# Fitting a helical minibinder to a bacterial polyketide cyclase

The site on this bacterial polyketide cyclase posed a problem of mixed chemistry. Its strands exposed hydrophobic side chains among arginines and acidic residues, and its loops added histidines and more acids. A binder had to cover the nonpolar surface while accommodating charges of both signs.

Target sequence, possibly one domain of the protein: MKNASEYLAHLKSLIILDPQVSHWTVVREEAQGDGGLFRYRLALQDGGLLEMVERFRVVAGEVQVGMYAFHWQDANGALVRRWDNAAHHPEISTYPHHVHEGAEDHVLPHEPVSAERILALVARGA

Starting minibinder, 63 residues: RPTVPEVYDEFFERAFALFDRRVARHARRKGGPPTNDEADRIFAASFHALADEYWRDLREAAQ

A model of the two together, with the target as the first chain:
């Protein structure tokens, strides 16, 4: 991975090829050298929605994920899971990384994630 | 009353708008766009500033 533009191209290829995605929208996308951000909105085949926000850097050929929020809702608009690293839950063992599961106030520990990992996690829980 | 997805979407719209305003202010003060290090900090601070308000509003709506 050479730079931010190459990372964004890679992610878009993963989304285009992902059979769980019925269609998607680039809400926002920026790349400047080794840093960038995106906001992608994915409509899922089951009627659900996945919104992905990520700020990132590409350092020494590796993607370093900064601030992120990945919001997944079902076909009825109910929260399934949201992964984010907003610094609001210091009690969680993986702080600042956490997941809201089923309800906004149901906060659980979670490993750090990136958009590629989230595509895999959502596919397995579909 | 707004749904949880609508509150969440508005949070991101406001956070990106704040980020854009702070980037523009940086450019005026420093004579150019922020470096990626500076942009990382502005992004995180913009989202953090709105996250406290978002959580407070959500708790009030749930009660």
């Amino acid at each position: 991975m050479k730079n931010a533009s190459e990372y964004l191209a890679h992610l878009k290829s993963l989304i285009i090829l992902d059979p769980q995605v019925s269609h998607w929208t680039v809400v926002r996308e920026e790349a400047q050298g080794d840093g960038g951000l995106f906001r992608y909105r994915l409509a899922l085949q089951d009627g659900g929605l996945l919104e992905m926000v990520e700020r990132f850097r590409v350092v020494a050929g590796e993607v370093q994920v900064g601030m992120y929020a990945f919001h997944w809702q079902d076909a009825n608009g109910a929260l399934v899971r949201r992964w984010d690293n907003a610094a609001h839950h210091p009690e969680i063992s993986t702080y600042p990384h956490h997941v809201h599961e089923g309800a906004e106030d149901h906060v659980l520990p979670h490993e750090p994630v990136s958009a590629e990992r989230i595509l895999a996690l959502v596919a397995r829980g579909a | 009353r707004p749904t949880v997805p609508e509150v969440y979407d508005e949070f991101f719209e406001r956070a990106f708008a704040l980020f854009d305003r702070r980037v523009a202010r940086h450019a005026r003060r420093k004579g150019g766009p922020p470096t990626n290090d500076e942009a990382d900090r502005i992004f995180a601070a913009s989202f953090h500033a709105l996250a406290d308000e978002y959580w407070r509003d959500l708790r009030e709506a749930a009660q």

All structures and outcomes here were computed by a predictive model rather than measured, and real binding may differ.

In the starting complex, the binder's first helix laid Phe12, Phe16 and Phe19 across the region around target Leu37 and Val53. Its second helix set Phe43 and Phe47 against target Met67 and paired Asp37 and Asp40 with target Arg57. Each trial made one or two swaps in the current lead, the best binder up to that point, and was compared with it.

## Trial 1: V4L

V4L, in the first helix, was predicted to be helpful. Valine had only grazed target Glu104, whereas leucine reached target Leu49, Glu51, His71 and Gln73. Binder Thr3 also gained a backbone hydrogen bond to that glutamine. The longer side chain probably filled this end of the interface better, and the variant became the current lead.

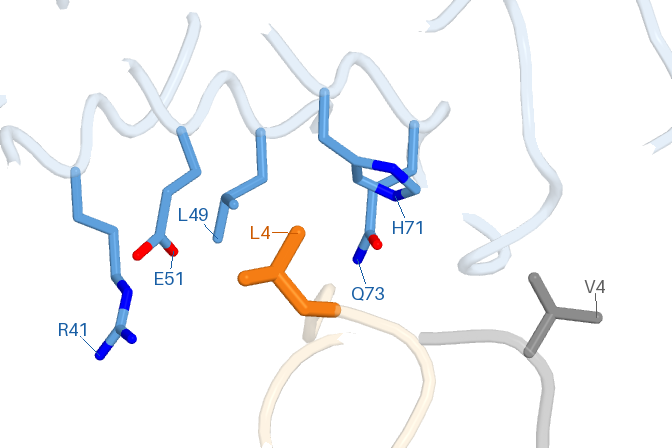
V4L near target Leu49, Glu51, His71 and Gln73, with the old binder laid onto the new pose, the old side chain gray, the new one orange and target residues blue. Here and below, any dashes link polar atoms that lie close in one sampled model; the text goes by what most predictions agree on, which may be fewer bonds.

## Trial 2: F47A

The calculation strongly disfavored F47A, in the second helix, and it was dropped. Alanine still touched target Met67, as phenylalanine had, but a methyl group covers far less surface than a ring. The likely cost was poorer hydrophobic burial, although binder Leu4 also lost contact with target Leu49 and Glu51.

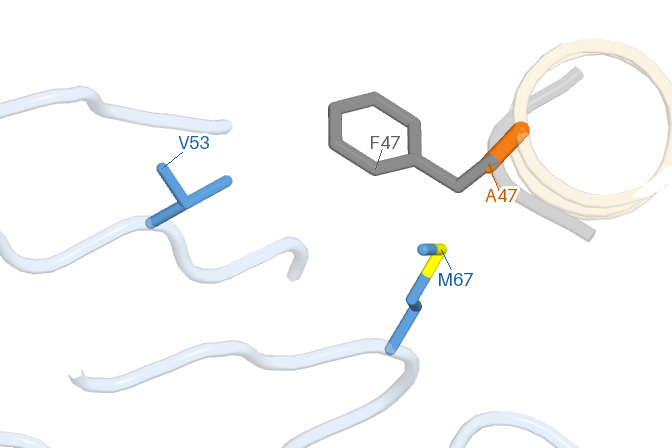
F47A beside target Val53 and Met67.

## Trial 3: P2R+F19N

P2R+F19N was expected to hurt and was not kept. Binder Pro2, in the opening loop, had rested against target Gly47, and binder Phe19 against target Leu37. Neither replacement found a stable partner. Both swaps traded a nonpolar contact for an unpaired polar group, so either could have been responsible.

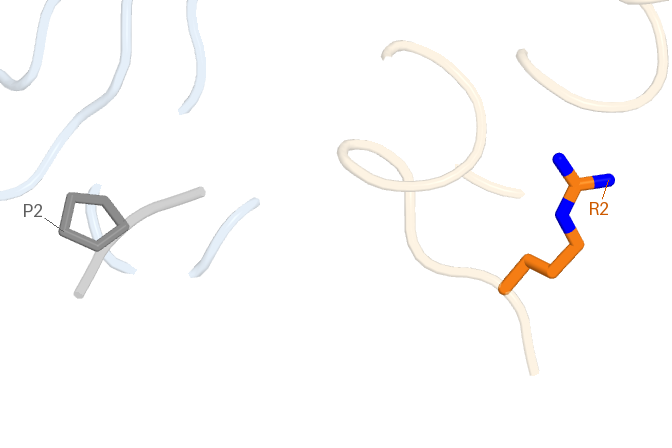
P2R with the old binder laid onto the new pose and no target residue near enough to draw.

## Trial 4: F12N+W55H

F12N+W55H, one swap in each helix, was predicted to be harmful. Binder Phe12 had covered target Arg39, Glu51, Val53 and Ala69, while asparagine offered only a hydrogen bond to Glu51. Binder Trp55 had lain against target His88, His100 and Glu104, while histidine merely brushed Glu104. The pair seemingly gave up packing for too little in return, and the current lead stood.

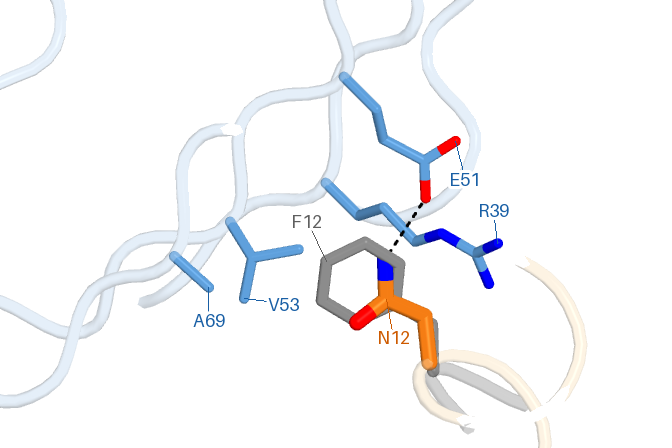
F12N among target Arg39, Glu51, Val53 and Ala69.

## Trial 5: P5E

P5E was favored by the calculation. Proline had touched target Gln73, and glutamate lay against target Leu49 instead, while binder Leu4 shifted to target Leu79. No new salt bridge appeared, so the contacts offered no clear explanation. Removing proline's rigid ring may have let the start of the helix settle differently. The swap joined V4L in the current lead.

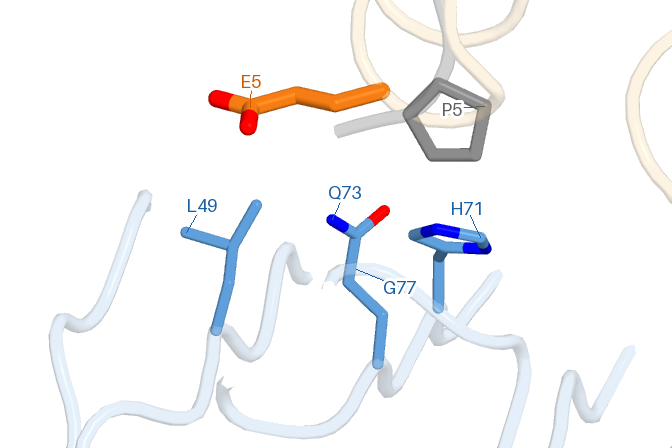
P5E near target Leu49, His71, Gln73 and Gly77.

## Trial 6: A51H

A51H, in the second helix, was predicted to be harmless but brought no gain. Histidine kept alanine's contact with target His88 and added a hydrogen bond to it, while binder Asp52 stopped packing against the same residue. These changes may have canceled out. The current lead kept its alanine.

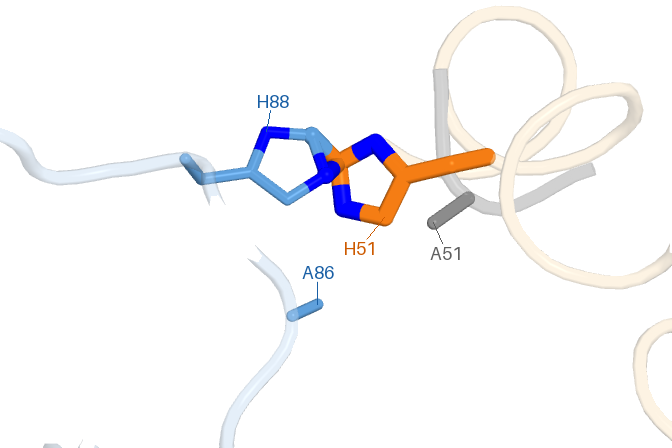
A51H beside target Ala86 and His88.

## Trial 7: N36E+H48D

The calculation disfavored N36E+H48D, both in the second helix. Binder Asn36 had hydrogen-bonded to target Asp34, Arg55 and the backbone of Gln32. Glutamate, which lacks the amide's hydrogen-bond donor, replaced that network with a salt bridge to Arg55. Binder His48 had leaned on target Ala87 and His88, but aspartate scarcely reached His88, and binder Asp52 lost its hydrogen bond there. Either disruption could explain the result, and neither swap was kept.

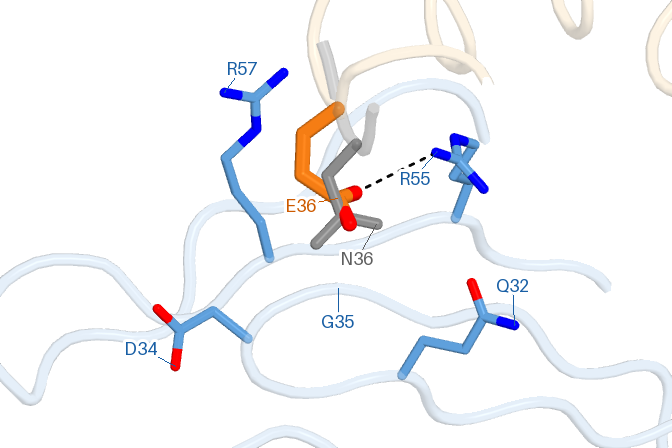
N36E with target Gln32, Asp34, Arg55 and Arg57.

## Trial 8: Y8T+W55E

Y8T+W55E was expected to help greatly. Binder Tyr8 had contacted target His71 and Arg82, and threonine retained only His71. Binder Glu55 kept tryptophan's contact with target Glu104 and added a hydrogen bond to target His89, despite lying near the negative charges of target Asp84 and Glu104. Elsewhere, binder Glu5 gained a backbone hydrogen bond to target Gln73, and binder Phe43 reached target Val53.

Shedding bulky rings may have let the helices seat better, though the two contributions could not be separated. Both swaps entered the current lead.

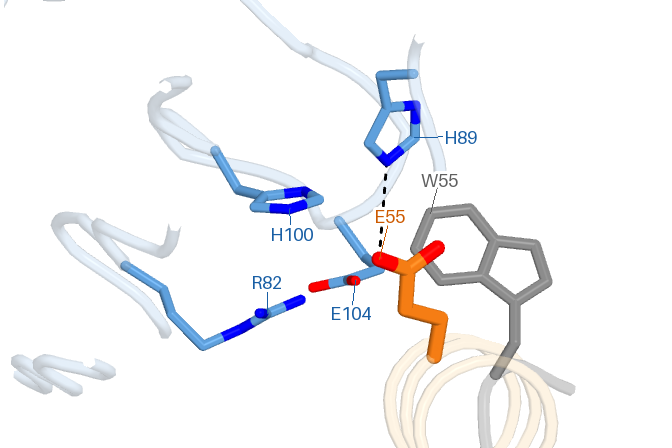
W55E among target Arg82, His89, His100 and Glu104.

## Trial 9: T8D+F16E

T8D+F16E, in the first helix, was predicted to be very harmful and was discarded. Binder Asp8 preserved threonine's contact with target His71 but brought a like charge near target Glu51. Binder Phe16 had spanned target Arg28, Leu37, Arg39 and Val53. Glutamate formed salt bridges with both arginines but abandoned the leucine and valine. Repulsion, lost hydrophobic cover or both apparently outweighed the new ion pairs.

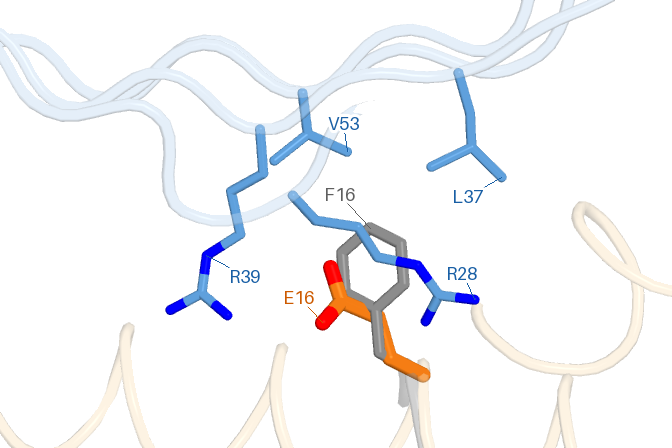
F16E facing target Arg28, Leu37, Arg39 and Val53.

## Trial 10: L58R

L58R, late in the second helix, was strongly disfavored. Leucine had rested against target Glu104. Arginine made a salt bridge to that residue but also pressed against the positively charged target Arg82, and binder Glu5 lost its backbone hydrogen bond to target Gln73. Crowding two arginines together plausibly cost more than the bridge returned. Leucine stayed in the current lead.

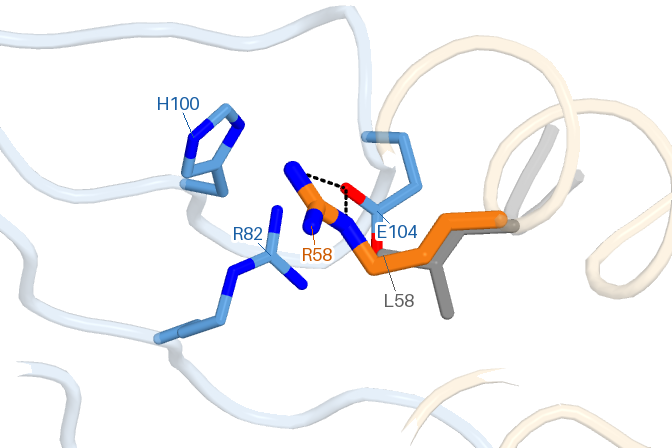
L58R near target Arg82, His100 and Glu104.

## Trial 11: F16I+N36A

F16I+N36A was expected to hurt badly and was rejected. The model could not place this binder reliably, so there were no new contacts to interpret. The swaps removed both the ring over target Leu37 and Val53 and the amide bonded to target Gln32, Asp34 and Arg55. Weakening an anchor on each helix may have been too much, but the share of each was unknown.

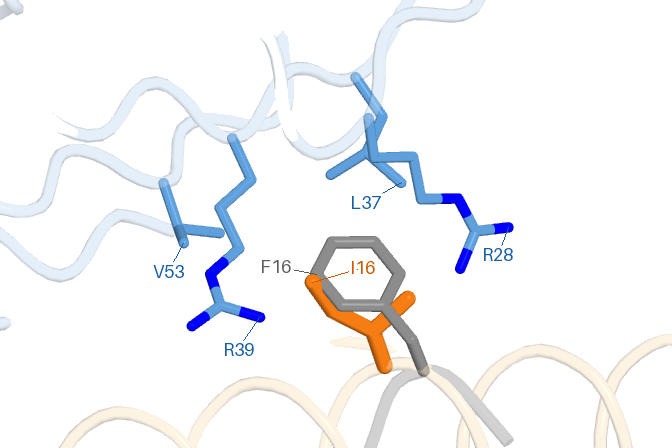
F16I with target Arg28, Leu37, Arg39 and Val53.

## Trial 12: D9I

D9I, in the first helix, was predicted to be harmful. Aspartate had formed salt bridges with target Arg39 and Arg41, although it sat near target Glu51. Isoleucine simply lay against Arg41. Attraction to the arginines was probably worth more than relief from the neighboring acid, and the current lead kept aspartate.

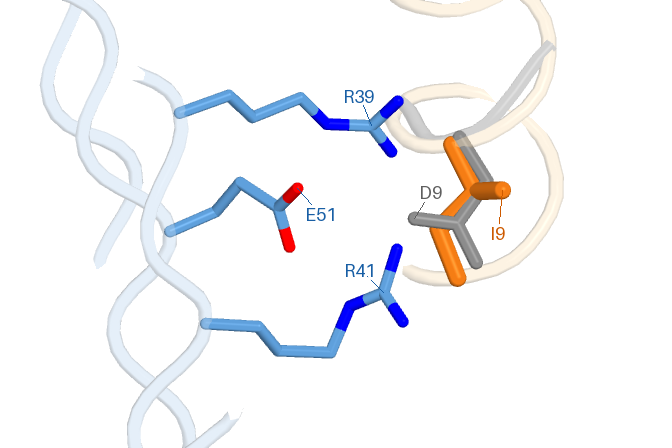
D9I beside target Arg39, Arg41 and Glu51.

## Trial 13: F47Y+Y54L

F47Y+Y54L, in the second helix, was disfavored by the calculation and set aside. Binder Phe47 had contacted target Val53 and Met67. Tyrosine kept Met67 and reached target Ala69 and Ala86, but lost Val53. Binder Tyr54 had lain against target Arg82, which leucine hardly met. The penalty could have come from placing a hydroxyl in nonpolar surroundings, from uncovering the arginine, or from both.

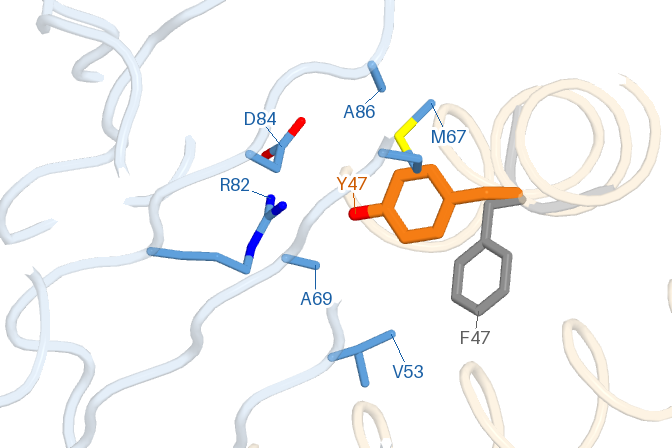
F47Y near target Val53, Met67, Ala69 and Ala86.

## Trial 14: F47W

F47W was expected neither to help nor to hurt. Tryptophan preserved the contacts with target Val53 and Met67 and added target Ala69. Taken with the alanine result, this suggested that the position needed a large hydrophobic group and that phenylalanine was already large enough. The current lead was unchanged.

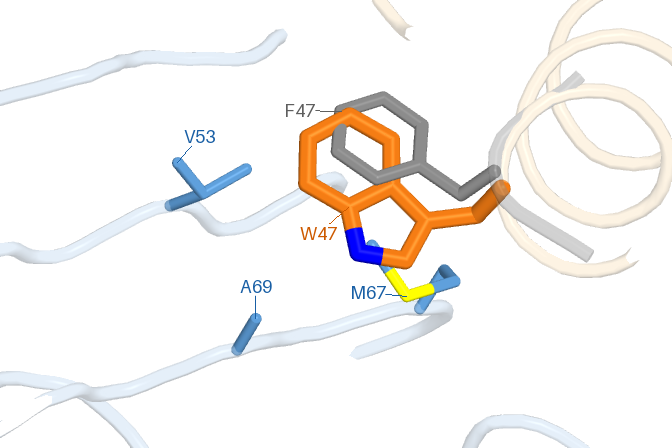
F47W against target Val53, Met67 and Ala69.

## Trial 15: E5Q+N36Q

E5Q+N36Q was predicted to be harmless, ranking about level with the current lead, and was not adopted. Binder Gln5 stayed against target Leu49 but lost the backbone hydrogen bond to target Gln73. Binder Gln36 kept asparagine's hydrogen bonds to target Arg55 and the Gln32 backbone, though not to Asp34. Binder Arg59 gained a salt bridge with target Asp105. These conservative swaps apparently preserved enough of the original chemistry.

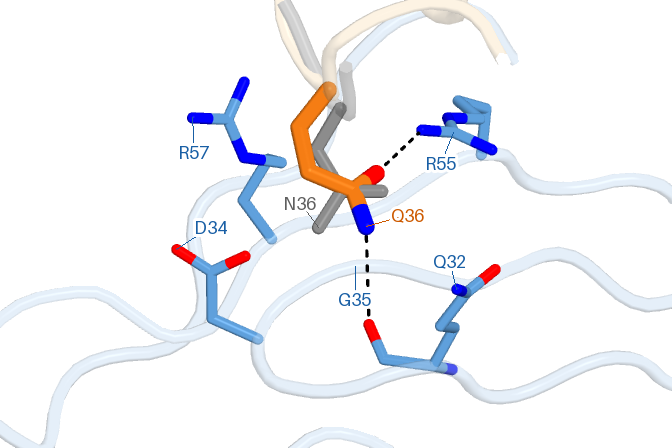
N36Q with target Gln32, Asp34, Arg55 and Arg57.

## Trial 16: F12E+A39L

The calculation favored F12E+A39L. Binder Glu12 retained phenylalanine's contacts with target Arg39 and Val53 and added a salt bridge to Arg39, at the price of losing target Ala69 and placing a charge near target Glu51. Unlike the earlier asparagine, it combined packing with charge pairing.

Binder Leu39, in the second helix, only skimmed target Arg55, as alanine had. Nearby, binder Asn36 gained a backbone hydrogen bond to Arg55, and binder Ala44 met target Met67. The salt bridge was a plausible contributor, but neither swap was tested alone. Both were carried forward.

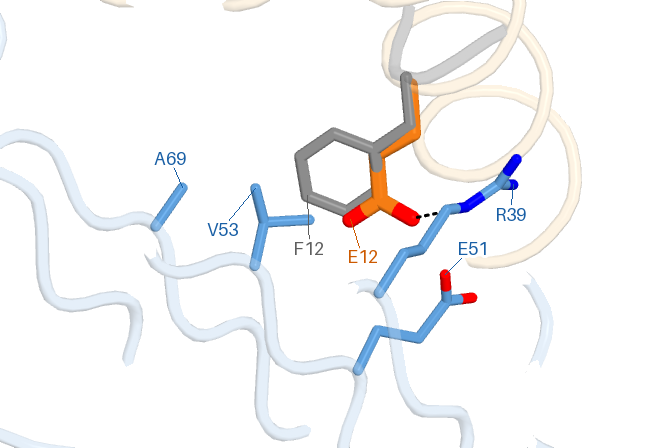
F12E among target Arg39, Glu51, Val53 and Ala69.

## The resulting design

The best design overall carried V4L+P5E+Y8T+F12E+A39L+W55E. It was strongly favored over the start, and its interface was predicted with confidence. In that model, binder Glu5 formed a salt bridge with target Arg41 and binder Glu55 with target Arg82, while binder Asp9 no longer showed its earlier bridges.

Final sequence: RPTLEEVTDEFEERAFALFDRRVARHARRKGGPPTNDELDRIFAASFHALADEYERDLREAAQ

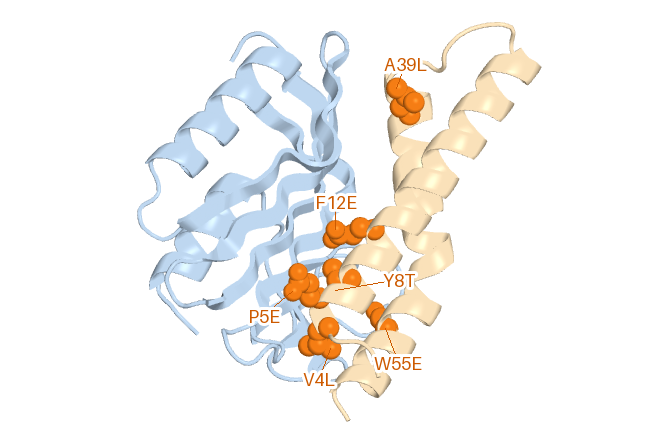
The whole final complex, with the target pale blue, the binder pale orange and side chains that differ from the start as orange spheres.

## What this target wants from a binder

The predictions favored an aromatic center, with binder Phe16, Phe19, Phe43 and Phe47 covering target Leu37, Val53 and Met67. The evidence was cleanest at position 47, which accepted phenylalanine or tryptophan but not alanine. Toward one end of the interface, leucine suited binder positions 4 and 58.

Around that center, they favored acids facing the target's arginines, including binder Glu5, Asp9, Glu12 and Glu55. Binder Asp20, Asp37 and Asp40 played the same role but were never varied. An amide at position 36 suited the polar patch around target Gln32. Threonine at position 8 and glutamate at 55 were favored as a pair, as were glutamate at 12 and leucine at 39.

The calculations argued against arginine at binder position 58, beside target Arg82, and against isoleucine at position 9. They also disfavored every pair that removed the ring of binder Phe16 or Phe19, or the amide at position 36. A new salt bridge alone was not enough: charged side chains tended to fare best where the central packing and the amide's hydrogen bonds survived.